The target was bacterial phosphoribosyl-AMP cyclohydrolase: MRPDFERNGGLIRVIAQDAVTYEVLMDAFMSEEAFDETMRTGRVVYYSRSRMRIWRKGEESGHVQLVRSIRINCNRDALLILVEQVGLAACHDGYRSCYYREITDDGWKVISERVFDPQVVYGKKGT

The starting binder was a nanobody of 113 residues: DVQLQASGGGSVQAGGSLRLSCVASQNLDLFRVIGWYRQVPGSQRERVALILANYILYAGSVEGRFTISRDNAKNSIYLQMNNLKPEDSAVYYCRAAGDNEYWGQGTQVTVSS

Folding the sequences together gives this model.
């Protein structure tokens, strides 16, 4: 069964979930090209809507997501991928999960600890 | 180094069956993706079937007729091909990939009308 990329204009949503703890780590989009590369390599590949191009998650940081299980939703326009997240963090901001803020009576609160400093990992800005 | 040895090709009448085998020199668990491709002279190799974790993907032209499987104890990948058609005639290559990519030498399948 192949995902239905036509339903939503060439993209499907992907939810990455920790294969051991089942923590939801992130969500993003996948083009048909990104899906084919994911299937070819066993590493999750996304499509960046903001950059309008293939996004090979972890290509620079080494924080790749290795496929352990793939599930498809009932409309065939989204995937739930259980992953082995290499490194401690899925989130570019240095958190294990991109869902590190929770709404409270006092507004949005950070509810987890940063596992790395993004400026150390993703690099020093060019001089 | 990983070696893949493909076998099981041959000639068959349309509607017939063949089973392809590919033996790896290493445990199949070393690879994230395993599968079968095919090539007709003058064309690029096309994906026929692959296994990624619990997910199996077939080319639309072979779905329902071909079945990919694996036997880890024998380090072997199989392609059961049923209800063969002349357009299935090609050289079939097994592939195993993880950090590196490895291909079998190919096995010819010829389907007569």
């Amino acid at each position: 069964m192949r995902p239905d990329f036509e339903r939503n204009g060439g993209l499907i949503r992907v939810i990455a979930q920790d294969a051991v703890t089942y923590e939801v780590l992130m969500d993003a989009f996948m083009s048909e090209e990104a899906f084919d590369e994911t299937m070819r390599t066993g590493r999750v590949v996304y499509y960046s809507r903001s950059r309008m191009r293939i996004w090979r998650k972890g290509e620079e940081s080494g924080h790749v997501q290795l496929v352990r299980s793939i599930r498809i939703n009932c409309n065939r326009d989204a995937l739930l991928i259980l992953v082995e997240q290499v490194g401690l963090a899925a989130c570019h901001d240095g958190y294990r999960s991109c869902y590190y803020r929770e709404i409270t009576d006092d507004g949005w609160k950070v509810i987890s600890e940063r596992v790395f400093d993004p400026q150390v990992v993703y690099g020093k800005k060019g001089t | 180094d990983v070696q893949l040895q493909a076998s099981g090709g041959g000639s068959v009448q349309a509607g017939g069956s063949l089973r392809l085998s590919c033996v790896a020199s290493q445990n199949l668990d070393l690879f994230r993706v395993i599968g079968w491709y095919r090539q007709v002279p003058g064309s690029q190799r096309e994906r026929v079937a692959l296994i990624l974790a619990n997910y199996i993907l077939y080319a639309g032209s072979v779905e329902g007729r071909f079945t990919i499987s694996r036997d880890n104890a024998k380090n072997s990948i199989y392609l059961q091909m049923n209800n063969l058609k002349p357009e299935d005639s090609a050289v079939y290559y097994c592939r195993a990939a993880g950090d590196n990519e490895y291909w079998g030498q190919g096995t010819q399948v010829t389907v007569s009308s």

Residues are numbered sequentially along each chain, not by an antibody scheme. All structures and outcomes here were computed, with no binding experiments behind them.

The site on the target comprised a helical stretch from Phe35 to Thr41, the loop residues Gly42 and Arg43, a strand from Leu66 to Ile70, and the N-terminus. The binder's CDR1 lay against target Thr41 and Gly42, its CDR2 covered Met39 and the strand, and its CDR3 reached Arg40. Each variant was made from the running best, initially the starting binder, and compared with it.

## Variant 1: position 32

Tryptophan in place of the binder's Arg32 was predicted to be highly unfavorable for binding. This CDR1 arginine had hydrogen-bonded to the backbone of target Thr41 and packed against Gly42 and Leu66, despite the like charge of target Arg43 nearby. The variant could not be placed reliably on the target. A rigid indole probably could not follow the path of the flexible arginine.

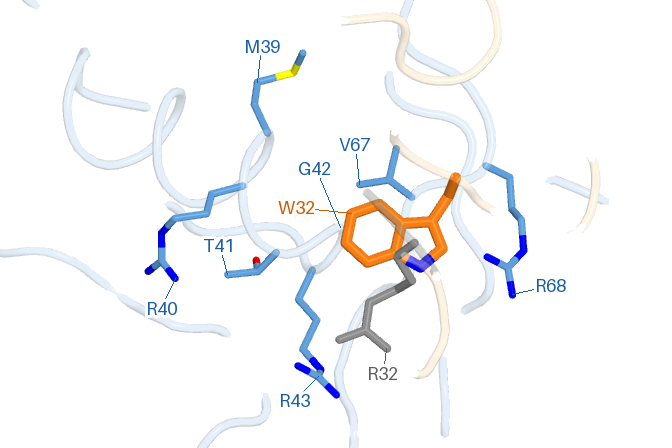
Tryptophan in place of binder Arg32 near target Thr41, Gly42 and Arg43, with the old side chain gray, the new one orange and target residues blue. Here and below, any dashes link polar atoms that lie close in one sampled model; a bond that most other predictions lack is treated as absent in the text.

## Variant 2: positions 53 and 99

With phenylalanine in place of Ala53 and leucine in place of Asp99, the binder's computed affinity was far lower. Ala53 in CDR2 had rested against target Arg68, while Asp99 in CDR3 had only grazed target Arg43. No dependable complex emerged. Crowding at the strand or loss of a negative charge could each have been responsible.

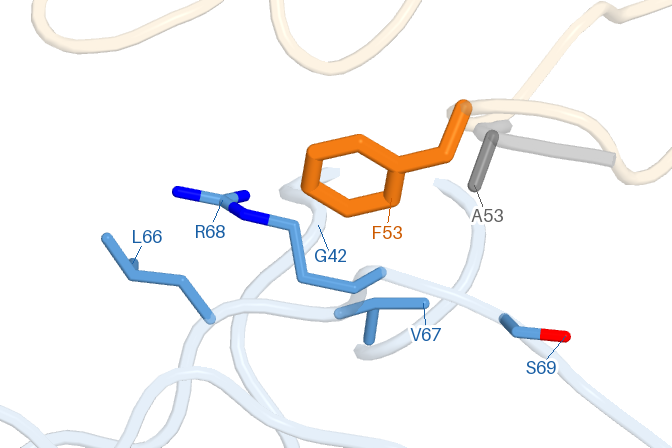
Phenylalanine in place of binder Ala53, overlaid on the earlier pose beside target Val67, Arg68 and Ser69.

## Variant 3: position 33

For isoleucine in place of the binder's Val33, the prediction was a large loss of affinity. The CDR1 valine had packed against target Thr41. Isoleucine is just one carbon larger, yet the binding mode became uncertain, suggesting little spare room at the end of the target's helix.

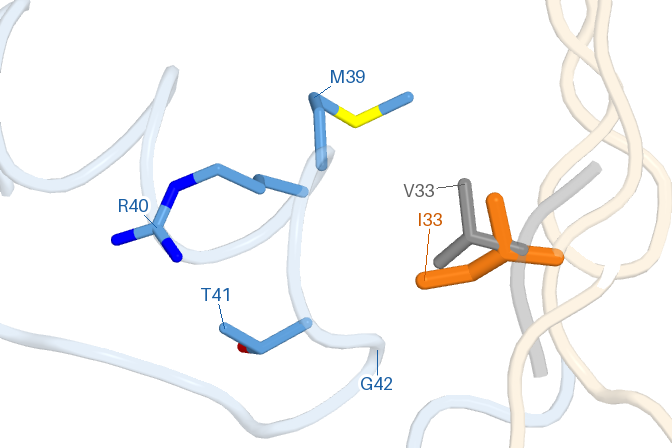
Isoleucine in place of binder Val33, beside target Met39 to Gly42.

## Variant 4: position 95

A binder with serine in place of Arg95 was expected to bind more weakly than the running best. The arginine had extended from CDR3 to hydrogen-bond with the backbone of target Arg40. The variant's position was unresolved, but serine was presumably too short to span that gap.

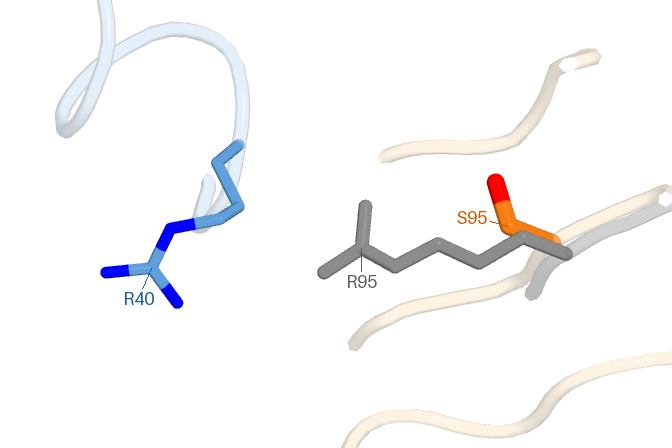
Serine in place of binder Arg95, with target Arg40.

## Variant 5: positions 33 and 50

The variant with aspartate in place of Val33 and isoleucine in place of Leu50 was modelled as a much weaker binder. The original side chains had packed against target Thr41 and Met39, respectively, and no trustworthy arrangement was found for the new pair. Burying a carboxylate is usually costly, although this variant alone could not separate the changes.

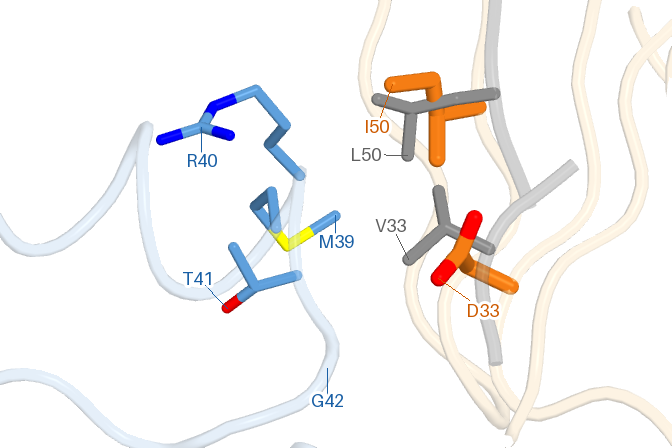
Aspartate in place of binder Val33 and isoleucine in place of Leu50, with target Met39 to Gly42.

## Variant 6: position 55

Putting methionine in place of the binder's Tyr55 made the predicted complex far less stable. The CDR2 tyrosine had packed against target Phe35, Met39 and Ile70 and hydrogen-bonded to the backbone of Met1. The variant had no well-defined pose. Methionine is hydrophobic but lacks both the flat ring and the hydroxyl, either of which may have mattered.

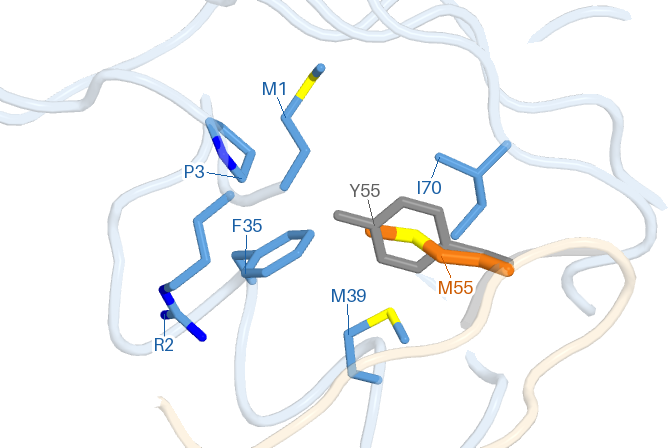
Methionine in place of binder Tyr55, among target Met1, Phe35, Met39 and Ile70.

## Variant 7: position 33

Leucine in place of the binder's Val33 was computed to be very unfavorable for binding. Where valine had sat against target Thr41, leucine gave no reliable fit. Together with isoleucine, this pointed to a size limit regardless of where the side chain branched.

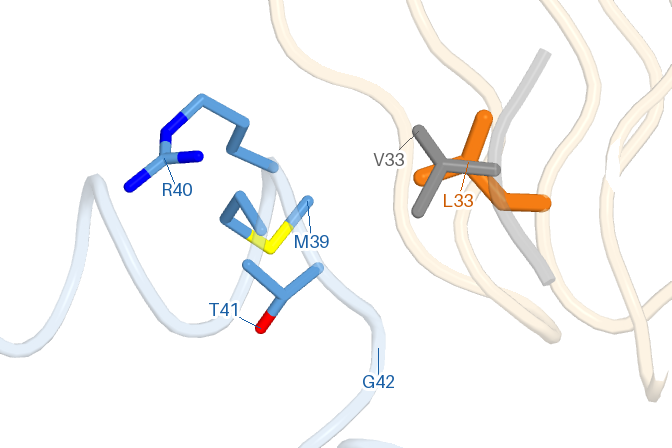
Leucine in place of binder Val33, beside target Met39 to Gly42.

## Variant 8: position 50

With isoleucine in place of the binder's Leu50, predicted affinity was higher than that of the running best. Both CDR2 side chains packed against target Met39, so the contacts did not explain the gain, though a subtly better fit was possible. The result also implicated Asp33 in the loss seen with variant 5. Ile50 was carried forward.

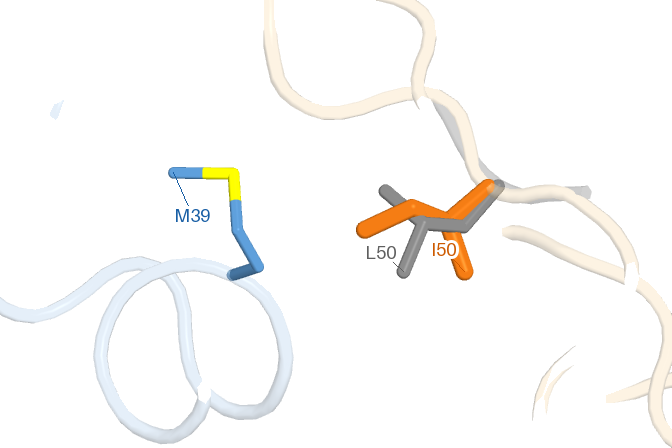
Isoleucine in place of binder Leu50, next to target Met39.

## Variant 9: positions 53 and 55

Leucine in place of Ala53 and arginine in place of Tyr55 brought the binder a steep predicted loss of affinity. Alanine had touched target Arg68, and tyrosine had covered target Phe35, Met39 and Ile70. The variant could not be positioned with confidence. Extra bulk at the strand and a charge on a hydrophobic patch were both plausible causes.

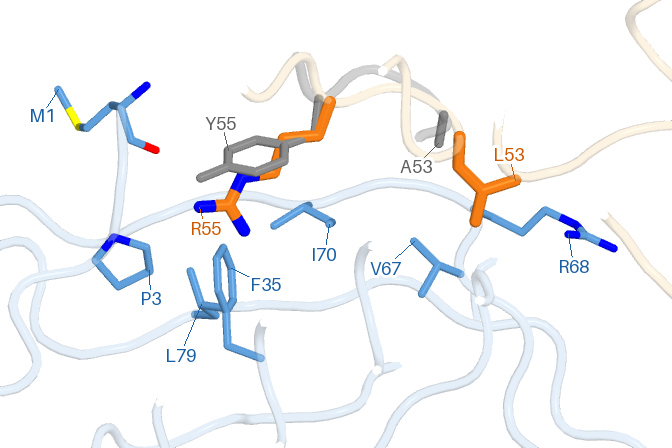
Arginine in place of binder Tyr55 and leucine in place of Ala53, overlaid on the earlier pose near target Phe35, Arg68 and Ile70.

## Variant 10: positions 32 and 52

A binder with isoleucine in place of Arg32 and histidine in place of Leu52 was expected to bind far more weakly. Arg32 had bonded to the backbone of target Thr41, and Leu52 in CDR2 had nestled among target Met39, Gly42, Val67 and Ile70. No convincing complex was obtained. Isoleucine has no side-chain hydrogen-bond donor and histidine is polar for such a hollow, so either could have contributed.

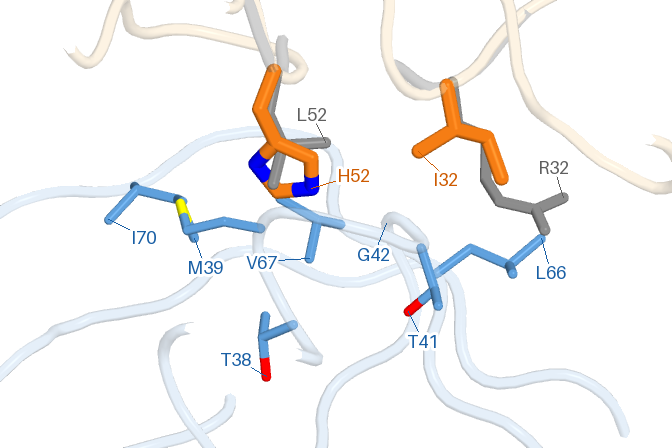
Histidine in place of binder Leu52 and isoleucine in place of Arg32, overlaid on the earlier pose near target Met39, Thr41, Gly42 and Val67.

## Variant 11: positions 33 and 98

The variant with threonine in place of Val33 and alanine in place of Gly98 was modelled as a stronger binder. Thr33 kept valine's packing on target Thr41, added packing on Arg40, and hydrogen-bonded to the backbone of Met39. Ala98 in CDR3 just brushed target Thr41, where glycine had made no steady contact. The binder's Leu52 also gained a contact with target Thr38.

Threonine is about the size of valine but carries a hydroxyl, which suits the exposed carbonyls at a helix end. That was a plausible source of the gain, although neither change was tested alone. Both were carried forward.

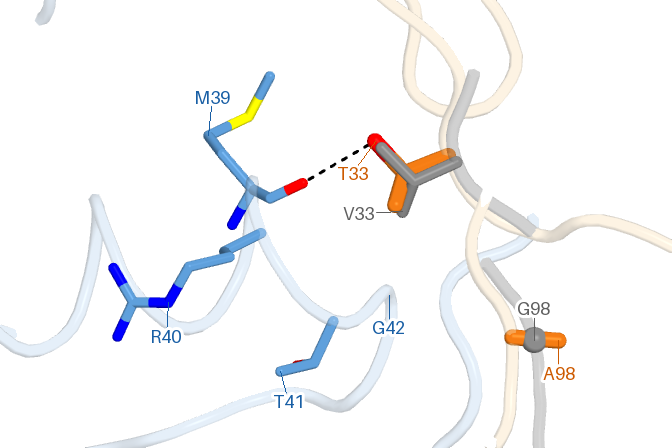
Threonine in place of binder Val33 and alanine in place of Gly98, with target Met39 to Gly42.

## Variant 12: position 99

With threonine in place of the binder's Asp99, the computed complex was less stable. In the running best, Asp99 now formed a salt bridge with target Arg43, whereas threonine made only glancing contact. Losing the charge pair probably accounted for the decline.

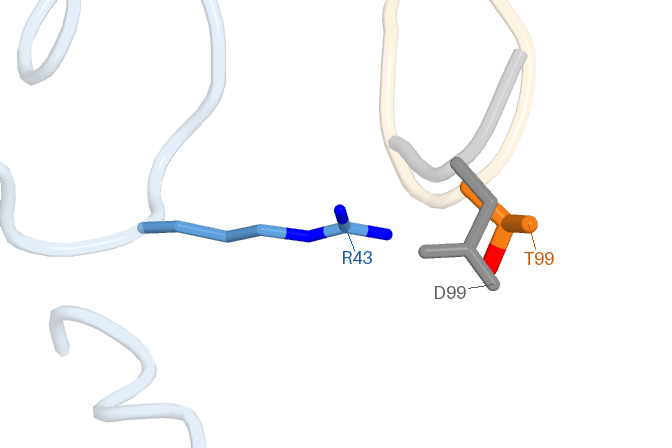
Threonine in place of binder Asp99, facing target Arg43.

## Variant 13: position 57

Aspartate in place of the binder's Leu57 was predicted to favor binding. By this stage the CDR2 leucine packed against target Arg2, Phe35 and Met39. Aspartate exchanged that packing for a salt bridge with Arg2. It also sat near the like-charged target Asp36, which lost its salt bridge to the binder's framework Arg47. The new charge pair apparently outweighed these costs, and Asp57 was carried forward.

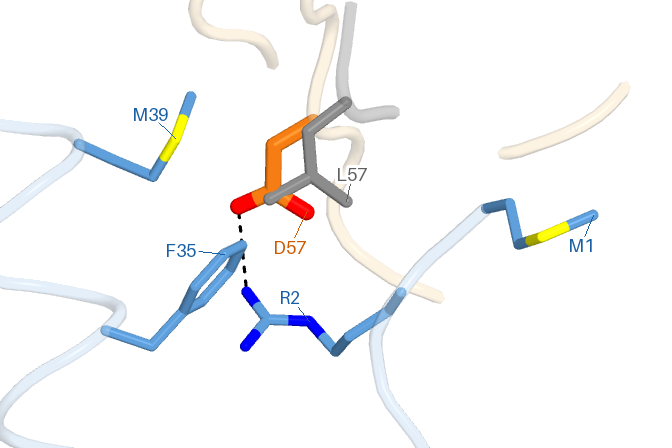
Aspartate in place of binder Leu57, near target Arg2, Phe35 and Met39.

## Variant 14: position 53

With aspartate in place of the binder's Ala53, modelled affinity was much lower. Alanine had packed against target Arg68, but an acid beside this arginine left the binder without a credible pose. Every replacement tried here was larger than alanine, so limited space was a reasonable inference, though only aspartate was tested alone.

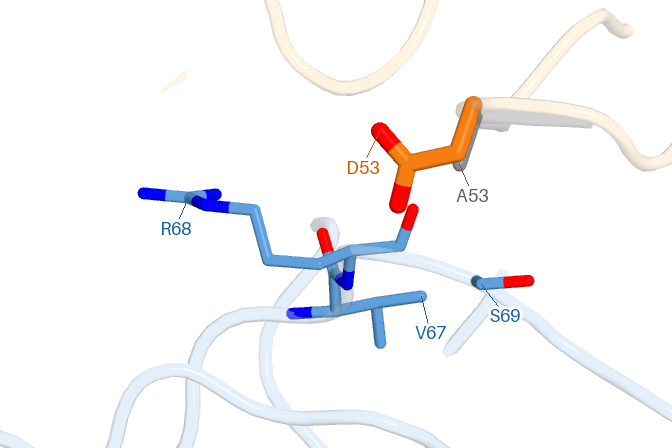
Aspartate in place of binder Ala53, overlaid on the earlier pose beside target Val67, Arg68 and Ser69.

## Variant 15: positions 97 and 98

For glycine in place of both Ala97 and Ala98 in the binder, the prediction was essentially no change in affinity. The alanines had skimmed target Arg40 and Thr41, and the glycines were similarly peripheral. Their methyl groups seemed to matter little, which indirectly pointed to Thr33 as the main contributor in variant 11. The running best kept its alanines.

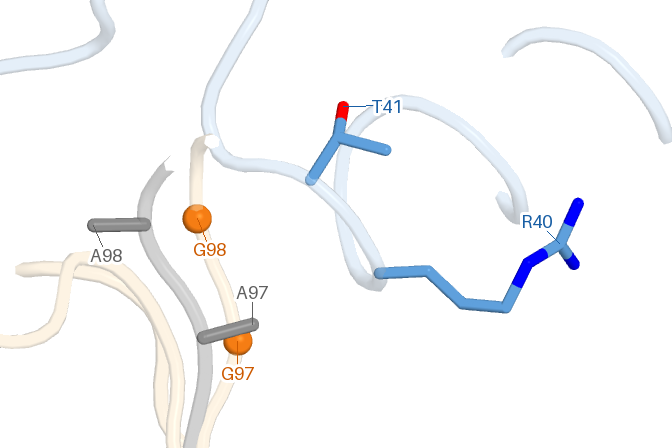
Glycines in place of binder Ala97 and Ala98, near target Arg40 and Thr41.

## Variant 16: positions 95 and 97

A binder with glutamine in place of Arg95 and glycine in place of Ala97 was computed to bind much more weakly. Arg95 had packed on target Arg40 and bonded to its backbone, but glutamine made no lasting contact. Position 97 still only grazed that residue. The binder's Ala98 settled against target Thr41, while its Arg32 lost the hydrogen bond there and moved away from target Arg43. Given variants 4 and 15, losing the reach of Arg95 was the likelier cause.

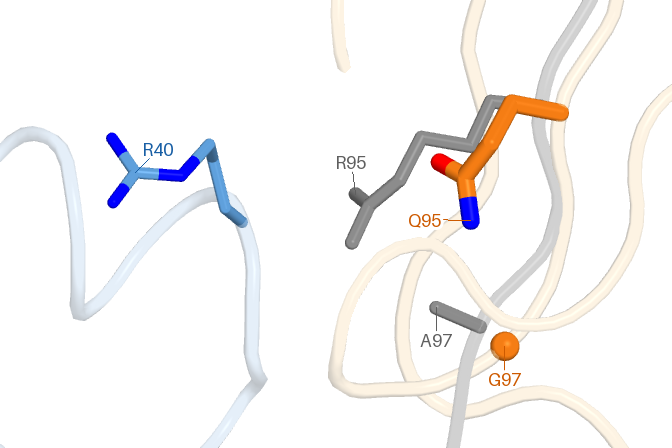
Glutamine in place of binder Arg95 and glycine in place of Ala97, with target Arg40.

## Variant 17: positions 30 and 57

The variant with serine in place of Leu30 and tyrosine in place of Asp57 was predicted to be a far weaker binder. Position 30 in CDR1 had no steady target contact before or after. Tyr57 gave up the salt bridge with target Arg2 and packed on Arg2, Phe35 and Met39, while the binder's Arg47 moved from target Arg2 to pair with Asp36 again. This resembled the weaker Leu57 arrangement, suggesting that charge served better than packing here, though Ser30 might also have disturbed CDR1.

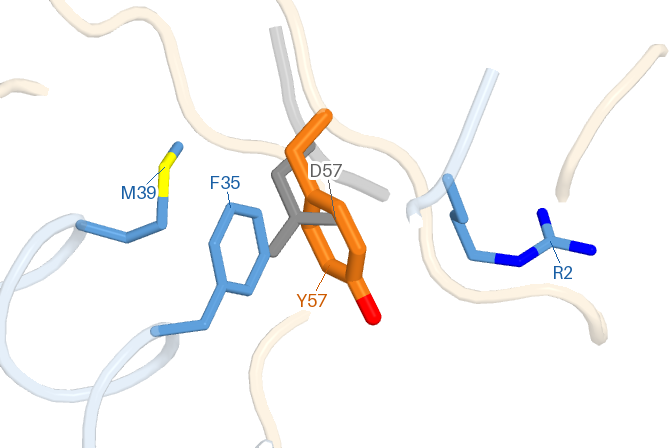
Tyrosine in place of binder Asp57, near target Arg2, Phe35 and Met39.

## What the predictions favored

The best design overall was variant 13: DVQLQASGGGSVQAGGSLRLSCVASQNLDLFRTIGWYRQVPGSQRERVAIILANYIDYAGSVEGRFTISRDNAKNSIYLQMNNLKPEDSAVYYCRAAADNEYWGQGTQVTVSS

It differed from the start at Thr33, Ile50, Asp57 and Ala98, had a confidently modelled interface, and was predicted to bind far more strongly.

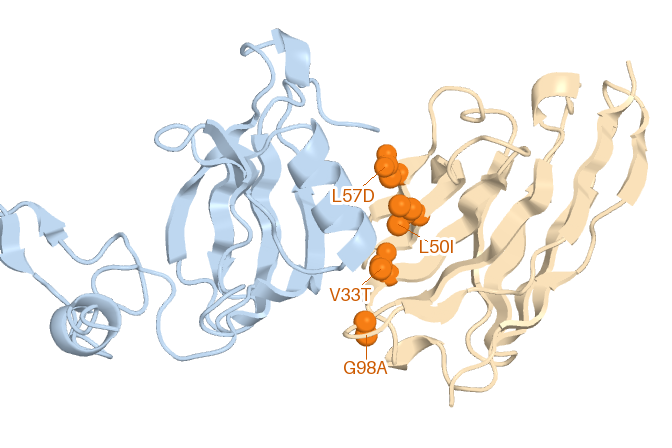
The whole final complex, with the target pale blue, the binder pale orange and side chains that differ from the start as orange spheres.

The predictions favored a hydrophobic center around target Met39, made from the binder's Ile50, Leu52 and Tyr55, with the tyrosine also bonding to the backbone of target Met1. Along the target's strand, a small Ala53 suited Arg68. The binder's Asn54 hydrogen-bonded to target Ser69 and the backbone of Ile70, but was never varied.

At the end of the target's helix, they favored hydrogen bonds to the backbone: a compact Thr33 for target Met39, and long arginines at binder positions 95 and 32 for target Arg40 and Thr41. At the edges, they favored aspartates at binder positions 57 and 99, paired with target Arg2 and Arg43. Binder positions 97 and 98 accepted either alanine or glycine.

The changes to avoid, by these predictions, were extra bulk or an acid at binder positions 33 and 53, replacement of Arg32, Tyr55 or Arg95, and removal of either paired aspartate.